# Edits to a minibinder against a bacterial VOC domain-containing protein

The target was a bacterial VOC domain-containing protein.

Target sequence: MLRNSKAFSGFSADNLEKAKEFYGSTLGLDVRDGSMGILELHLEGNNPLIIYPKPNHVPATYTVLNFPVENIVETVDALTTKGVTFLSYSGELQTDEKGICNADGKQPGPKIAWFEDPAGNILSVLEE

Starting binder sequence: SLTGEEAKADRAKVDAFLAKLTKLFNKVLPFDAEIDKYSKGEQAEIKAEFMKELQGIADEIKAAGIQSPANRHELAVGKAVIPNMLQ

Predicted complex (target, then binder):
């Protein structure tokens, strides 16, 4: 059935020029122009993820792409230097001053931080 | 080689299909941008017209018998993003 399908993932953005700059320059990903003016994110171990234009884009309320990293503090500091603003949460997902949830490791779950792309899509970095 | 000649023939057909998909895509973009100016009934009619045009292109792609897996994938992406934008 679908097991042998060459499945691909994707999401929309309202401004592909801003998306290209963010994913390519800010995040350092291999971003290529696809046909029809779409973007391809070439991610290790995956078919390219497709970002397509949608002027009436409405971002999801959940995380759409997650990046496991070796050191979350170093990653968050580097991305903040490049202009990324990490989201702040309270309560069960309480984030520290850098935006890192569970930074001291005293809670169940990973050390994780969330941020938005220019279209409001939610992304994360999490410590392996 | 025979494989090389098939790849050249496929690429030319793929480029032509991508051009058709791009023209349709460019009609969908302004519709999506101004979606609120249309009633729900008008939106449904316009979406149905776009989907009919897409089906015609998809039928031509199927009939062309594109061999290369990479070319088939590129066309699959192109065929998917139009209805995804219409959601």

All structures and outcomes here were computed rather than measured, and remain plausible but untested predictions.

## D32N + H73R

With D32N + H73R, the binder was predicted to bind worse than its parent, the starting design. In the parent, D32 of helix 1 formed a salt bridge with target K54, lay against P55 and N56, and hydrogen-bonded to the N56 backbone. H73 of helix 3 rested on target F8. The variant could not be placed reliably, leaving its contacts unknown.

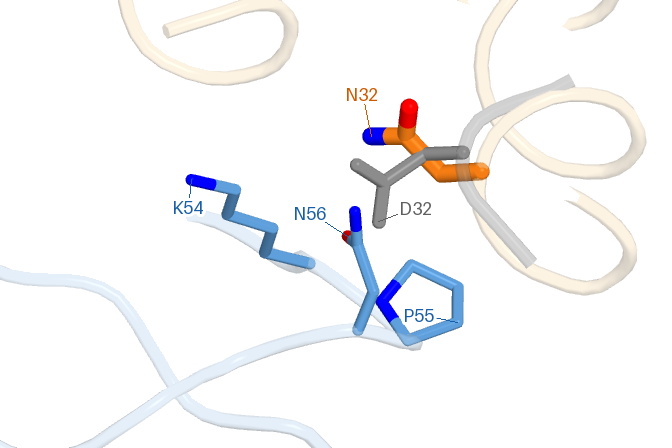
D32N beside target K54, P55 and N56, with the old side chain gray, the new one orange and target residues blue. The close-ups each come from a single predicted structure, whose polar contacts are dashed; the text follows the consensus of the predictions, so the two can differ.

## I35S + G78E

I35S + G78E reduced predicted binding. Binder I35 had leaned on target N56, while G78 grazed target M36. No dependable complex emerged, but serine may have offered too little nonpolar surface, or glutamate may have brought bulk and charge too near the methionine.

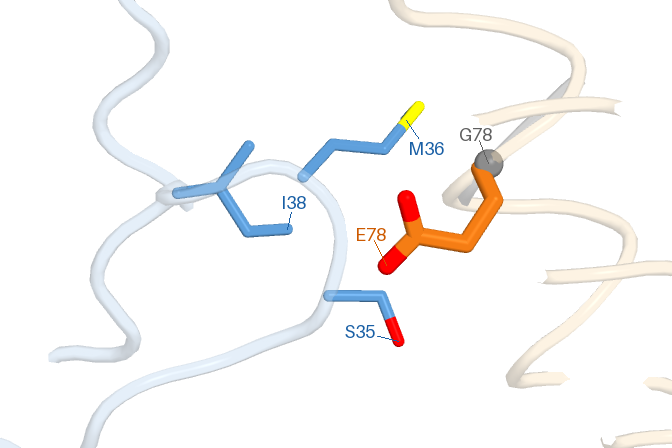
G78E near target S35, M36 and I38.

## D32N + H73R + P83A

Predicted binding was essentially unchanged by D32N + H73R + P83A, and the parent was kept. N32 stayed against target P55 and N56 without aspartate's polar bonds, while R73 met target F8 and N47 and hydrogen-bonded to the K6 backbone. Binder L21 and M85 lost contacts. Only P83A separated this variant from the first, yet neither residue at 83 steadily touched the target. Removing proline perhaps steadied helix 3.

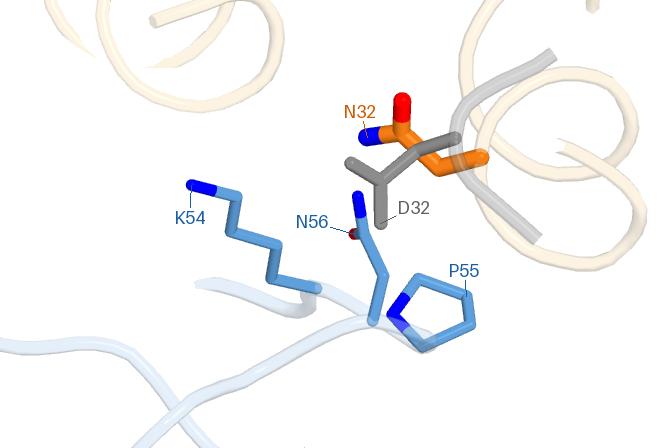
D32N with target K54, P55 and N56.

## D32N + A80W

The D32N + A80W variant was a poorer predicted binder. N32 again gave up the salt bridge. Where A80 had skimmed target F8, tryptophan covered F8, I50 and Y52. However, binder V81 left target Y52, I82 left target M36, and M85 lost its backbone hydrogen bond to target K54. The large ring may have gained its contacts at its neighbors' expense.

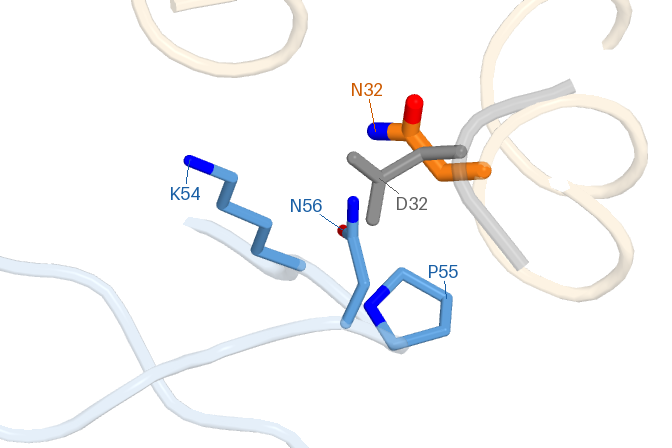
D32N alongside target K54, P55 and N56.

## L18T + D32Q

Predicted binding fell with L18T + D32Q. Threonine scarcely reached target S35, where leucine had rested, and glutamine only brushed target P55 and N56, without the bridge to K54. Binder L21, I35 and E74 also lost contacts, suggesting a generally looser fit.

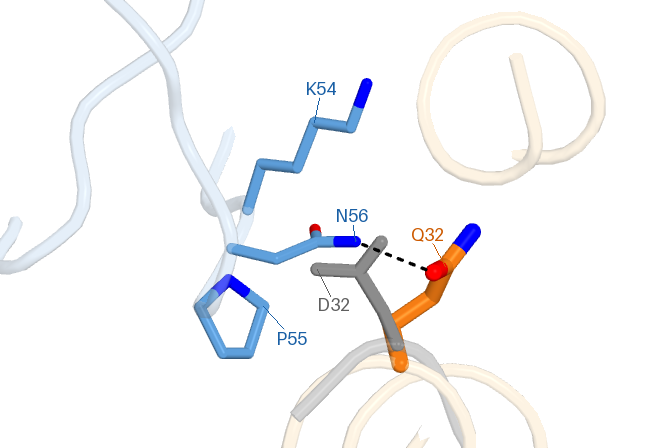
D32Q beside target K54, P55 and N56.

## T22M + V81E + N84I

The variant carrying T22M + V81E + N84I was predicted to bind far worse, and its placement was uncertain. In the parent, T22 grazed target M36, V81 sat against target M36 and Y52, and N84 met the same tyrosine. Burying a carboxylate at 81 would probably be costly, although that edit was not tested alone.

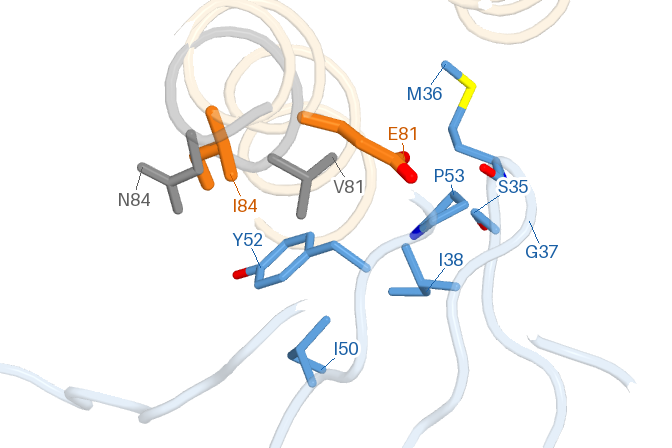
V81E + N84I among target M36, I38, I50 and Y52.

## H73Q + I82F

H73Q + I82F gave a poorer predicted binder. Q73 hydrogen-bonded to the backbone of target K6 but lost histidine's contact with F8, and F82 failed to keep isoleucine's hold on target M36. Packing by binder I35 and M85 also lapsed. The new hydrogen bond apparently could not repay these losses.

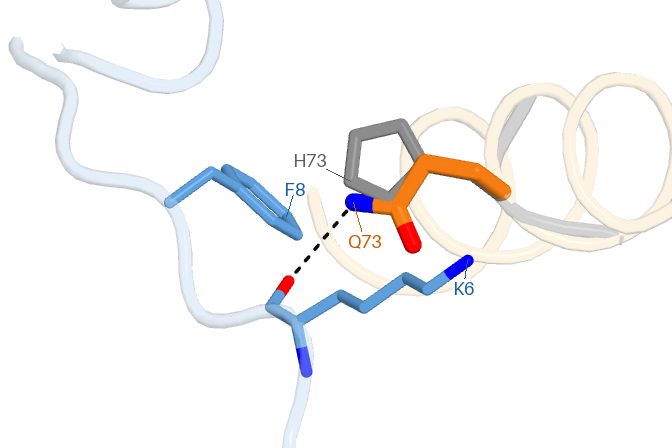
H73Q near target K6 and F8.

## F25M + D32N

With F25M + D32N, predicted binding was greatly improved, and this variant became the parent. M25 in helix 1 touched target M36 and P53, as phenylalanine had. N32 remained against target P55 and N56 without the salt bridge or hydrogen bond, and binder I35, I82 and M85 also lost contacts.

The contacts therefore did not explain the gain. Flexible methionine may have fitted the nonpolar surface more comfortably than a rigid ring. Earlier variants containing D32N had brought no improvement, but neither edit was tested alone, so the credit belonged to the pair.

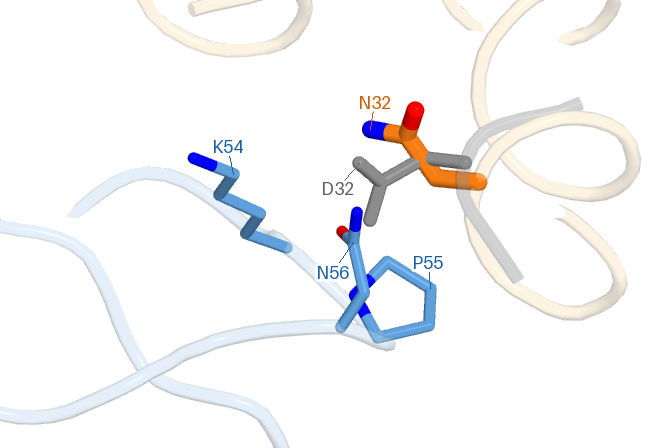
D32N next to target K54, P55 and N56.

## T22V + N32S + M85W

Against the new parent, T22V + N32S + M85W was predicted to bind far worse. T22 had been marginal to the interface, whereas N32 lay on target P55 and N56, and M85 now lay on target Y52 and P53. The variant had no trustworthy placement. Serine may have been too short, or tryptophan too broad.

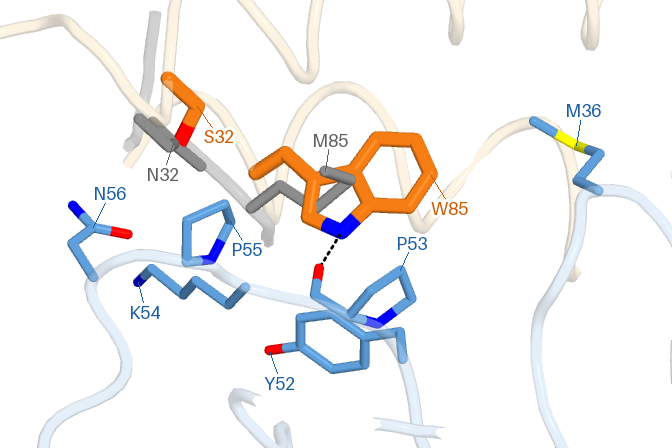
M85W + N32S with target Y52, P53, P55 and N56.

## H73W + K79M + P83A

H73W + K79M + P83A produced a better predicted binder, and all three edits were carried forward. Where histidine had met only target F8, tryptophan spread across K6, F8 and P48 and hydrogen-bonded to the K6 backbone. An indole can suit such a site by combining a broad face with a hydrogen-bond donor.

Binder L18 and I82 gained contact with target M36, while E74 lost its packing against target S35. M79 and A83 made no lasting target contact, but may have contributed through helix 3 itself.

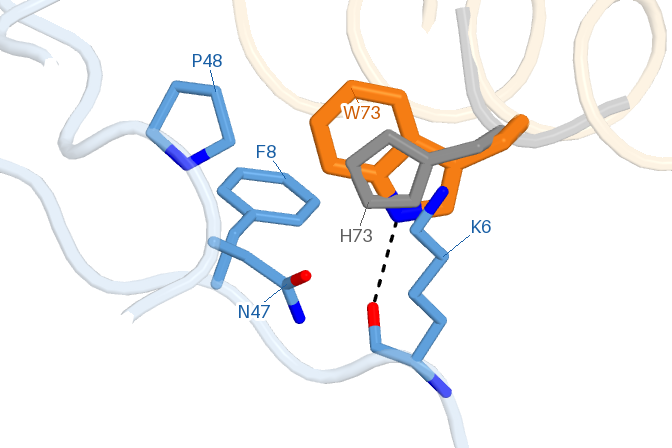
H73W amid target K6, F8, N47 and P48.

## I35H + V81Y + N84V

Predicted binding was sharply reduced by I35H + V81Y + N84V. The parent's I35 hardly reached target N56, but V81 nestled against target I38 and Y52, and N84 also met Y52. Without a reliable complex, crowding by tyrosine at 81 was only a possible explanation.

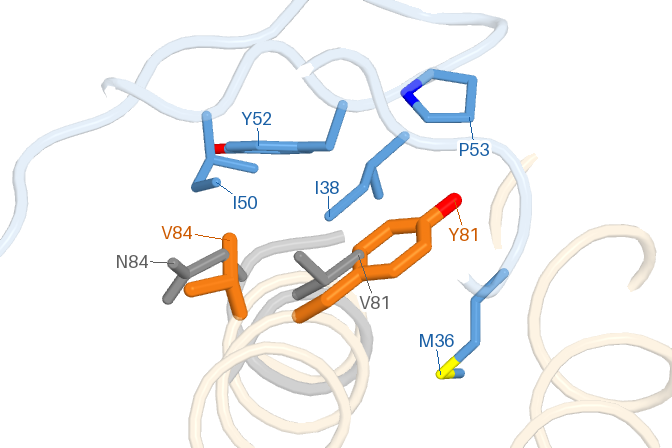
V81Y + N84V near target M36, I38, I50 and Y52.

## W73H + V77I + A80N

W73H + V77I + A80N left predicted binding about the same, so the parent stayed. H73 retained only target F8, I77 kept F8 but lost valine's contact with target I50, and N80 skimmed F8 as alanine had. The reduced contacts did not account for this tolerance, which cautioned against crediting the earlier gain to W73 alone.

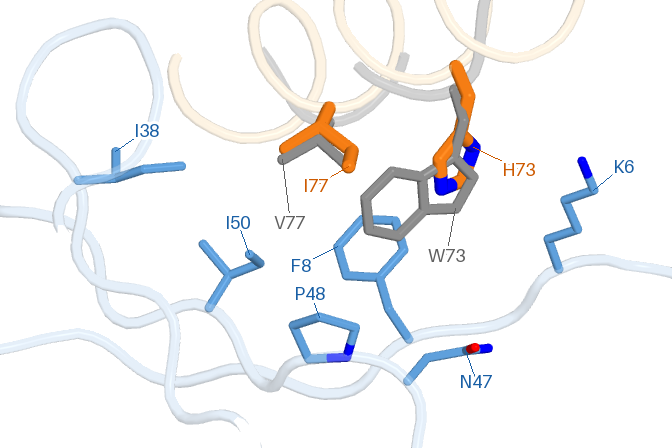
W73H + V77I with target K6, F8, P48 and I50.

## A33S + V81F + I82V

The A33S + V81F + I82V variant was predicted to bind worse. S33 preserved the contact with target P55, and F81 reached target M36 as well as I38 and Y52, but the shorter V82 nearly let go of M36. Although binder E74 regained packing on target S35, both M25 and M85 left target P53. The ring at 81 may have shifted the surrounding fit.

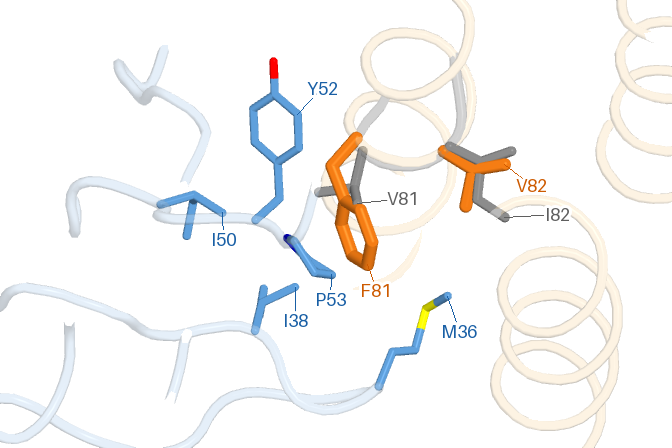
V81F + I82V among target M36, I38, Y52 and P53.

## V81W + N84Y + M85W

V81W + N84Y + M85W made a far poorer predicted binder, with no credible bound arrangement. The replaced residues had all gathered around target Y52, with V81 also touching I38 and M85 touching P53. That space probably could not accommodate three large aromatic side chains.

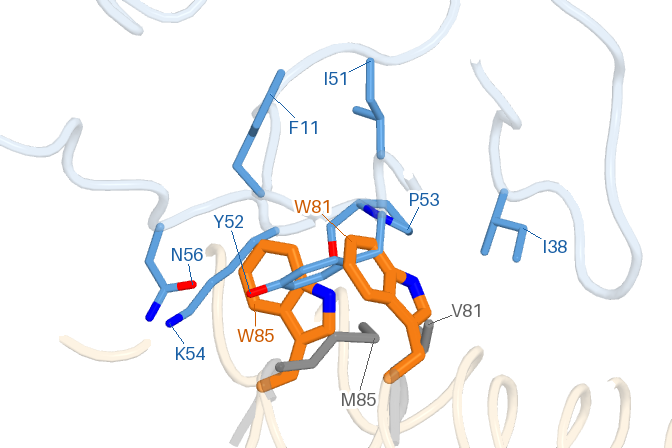
M85W + V81W, with the variant overlaid on the parent's pose, near target I38, Y52, P53 and K54.

## L18K + I35F + W73E

Predicted binding dropped steeply with L18K + I35F + W73E. K18 exchanged leucine's packing on target S35 and M36 for a hydrogen bond to S35. E73 still touched target K6 but lost F8, P48 and the backbone hydrogen bond. Binder F35 gained a hold on target N56, while M85 left target P53. Replacing hydrophobic contacts with charged groups was a likely cause.

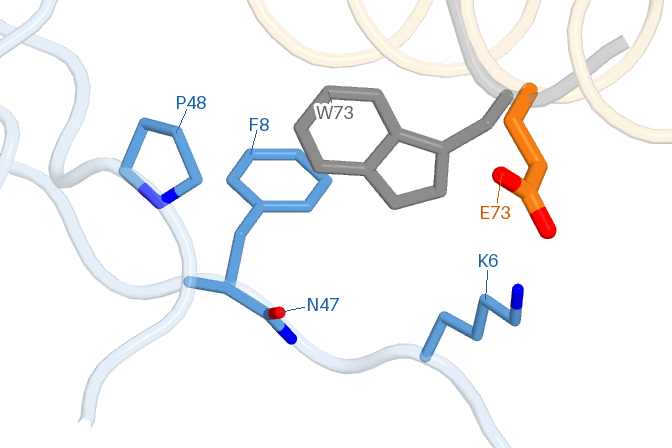
W73E beside target K6, F8, N47 and P48.

## M25V + M85K + Q87R

With M25V + M85K + Q87R, the binder was predicted to bind far worse and could not be positioned with confidence. Both methionines had touched target P53, with M25 also on M36 and M85 on Y52. Valine may have lacked reach, while lysine and arginine may have been repelled by target K54, to which Q87 had made a backbone hydrogen bond.

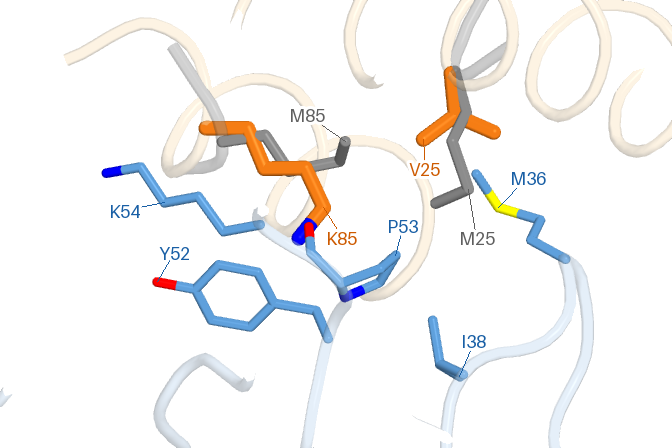
M85K + M25V, with the variant superimposed on the parent's pose, near target M36, Y52, P53 and K54.

## The resulting design and what the target wanted

The best design carried F25M + D32N + H73W + K79M + P83A. It was predicted to bind far better than the starting design, and its interface was modelled with confidence.

Final binder sequence: SLTGEEAKADRAKVDAFLAKLTKLMNKVLPFNAEIDKYSKGEQAEIKAEFMKELQGIADEIKAAGIQSPANRWELAVGMAVIANMLQ

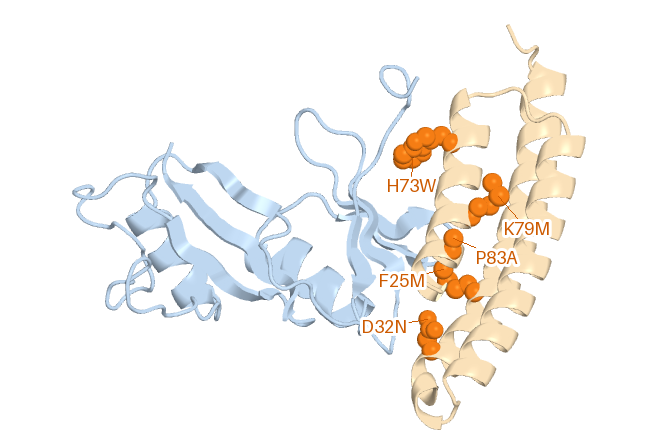
The whole final complex, with the target pale blue, the binder pale orange and side chains differing from the start as orange spheres.

Along binder helix 1, the predictions favored a mostly aliphatic face. L18, L21 and M25 covered target M36, and M25, L29 and A33 followed target P53 and P55. Neutral N32, paired with M25, served against target P55 and N56, so the salt bridge to K54 was dispensable.

On helix 3, they favored a ring at 73 against target F8, with tryptophan in the best design and histidine tolerated. Compact hydrophobic V77, V81 and I82 covered target F8, I50, I38, Y52 and M36, while N84 and flexible M85 flanked Y52. Hydrogen bonds ran from W73 to the target K6 backbone, from E74 to target S35, and from the Q87 backbone to target K54. Away from the interface, alanine at 83 appeared preferable to proline.

The predictions disfavored variants with charge at binder positions 18, 81 or 85, glutamate at 73, valine at 25, or large aromatics at 80, 81, 82, 84 or 85. Every variant that replaced V81 was a poorer predicted binder. Because these edits came in combinations, the pattern was firmer than any single case: the modelled target favored a close, largely nonpolar fit, and added bulk around its Y52 did not help.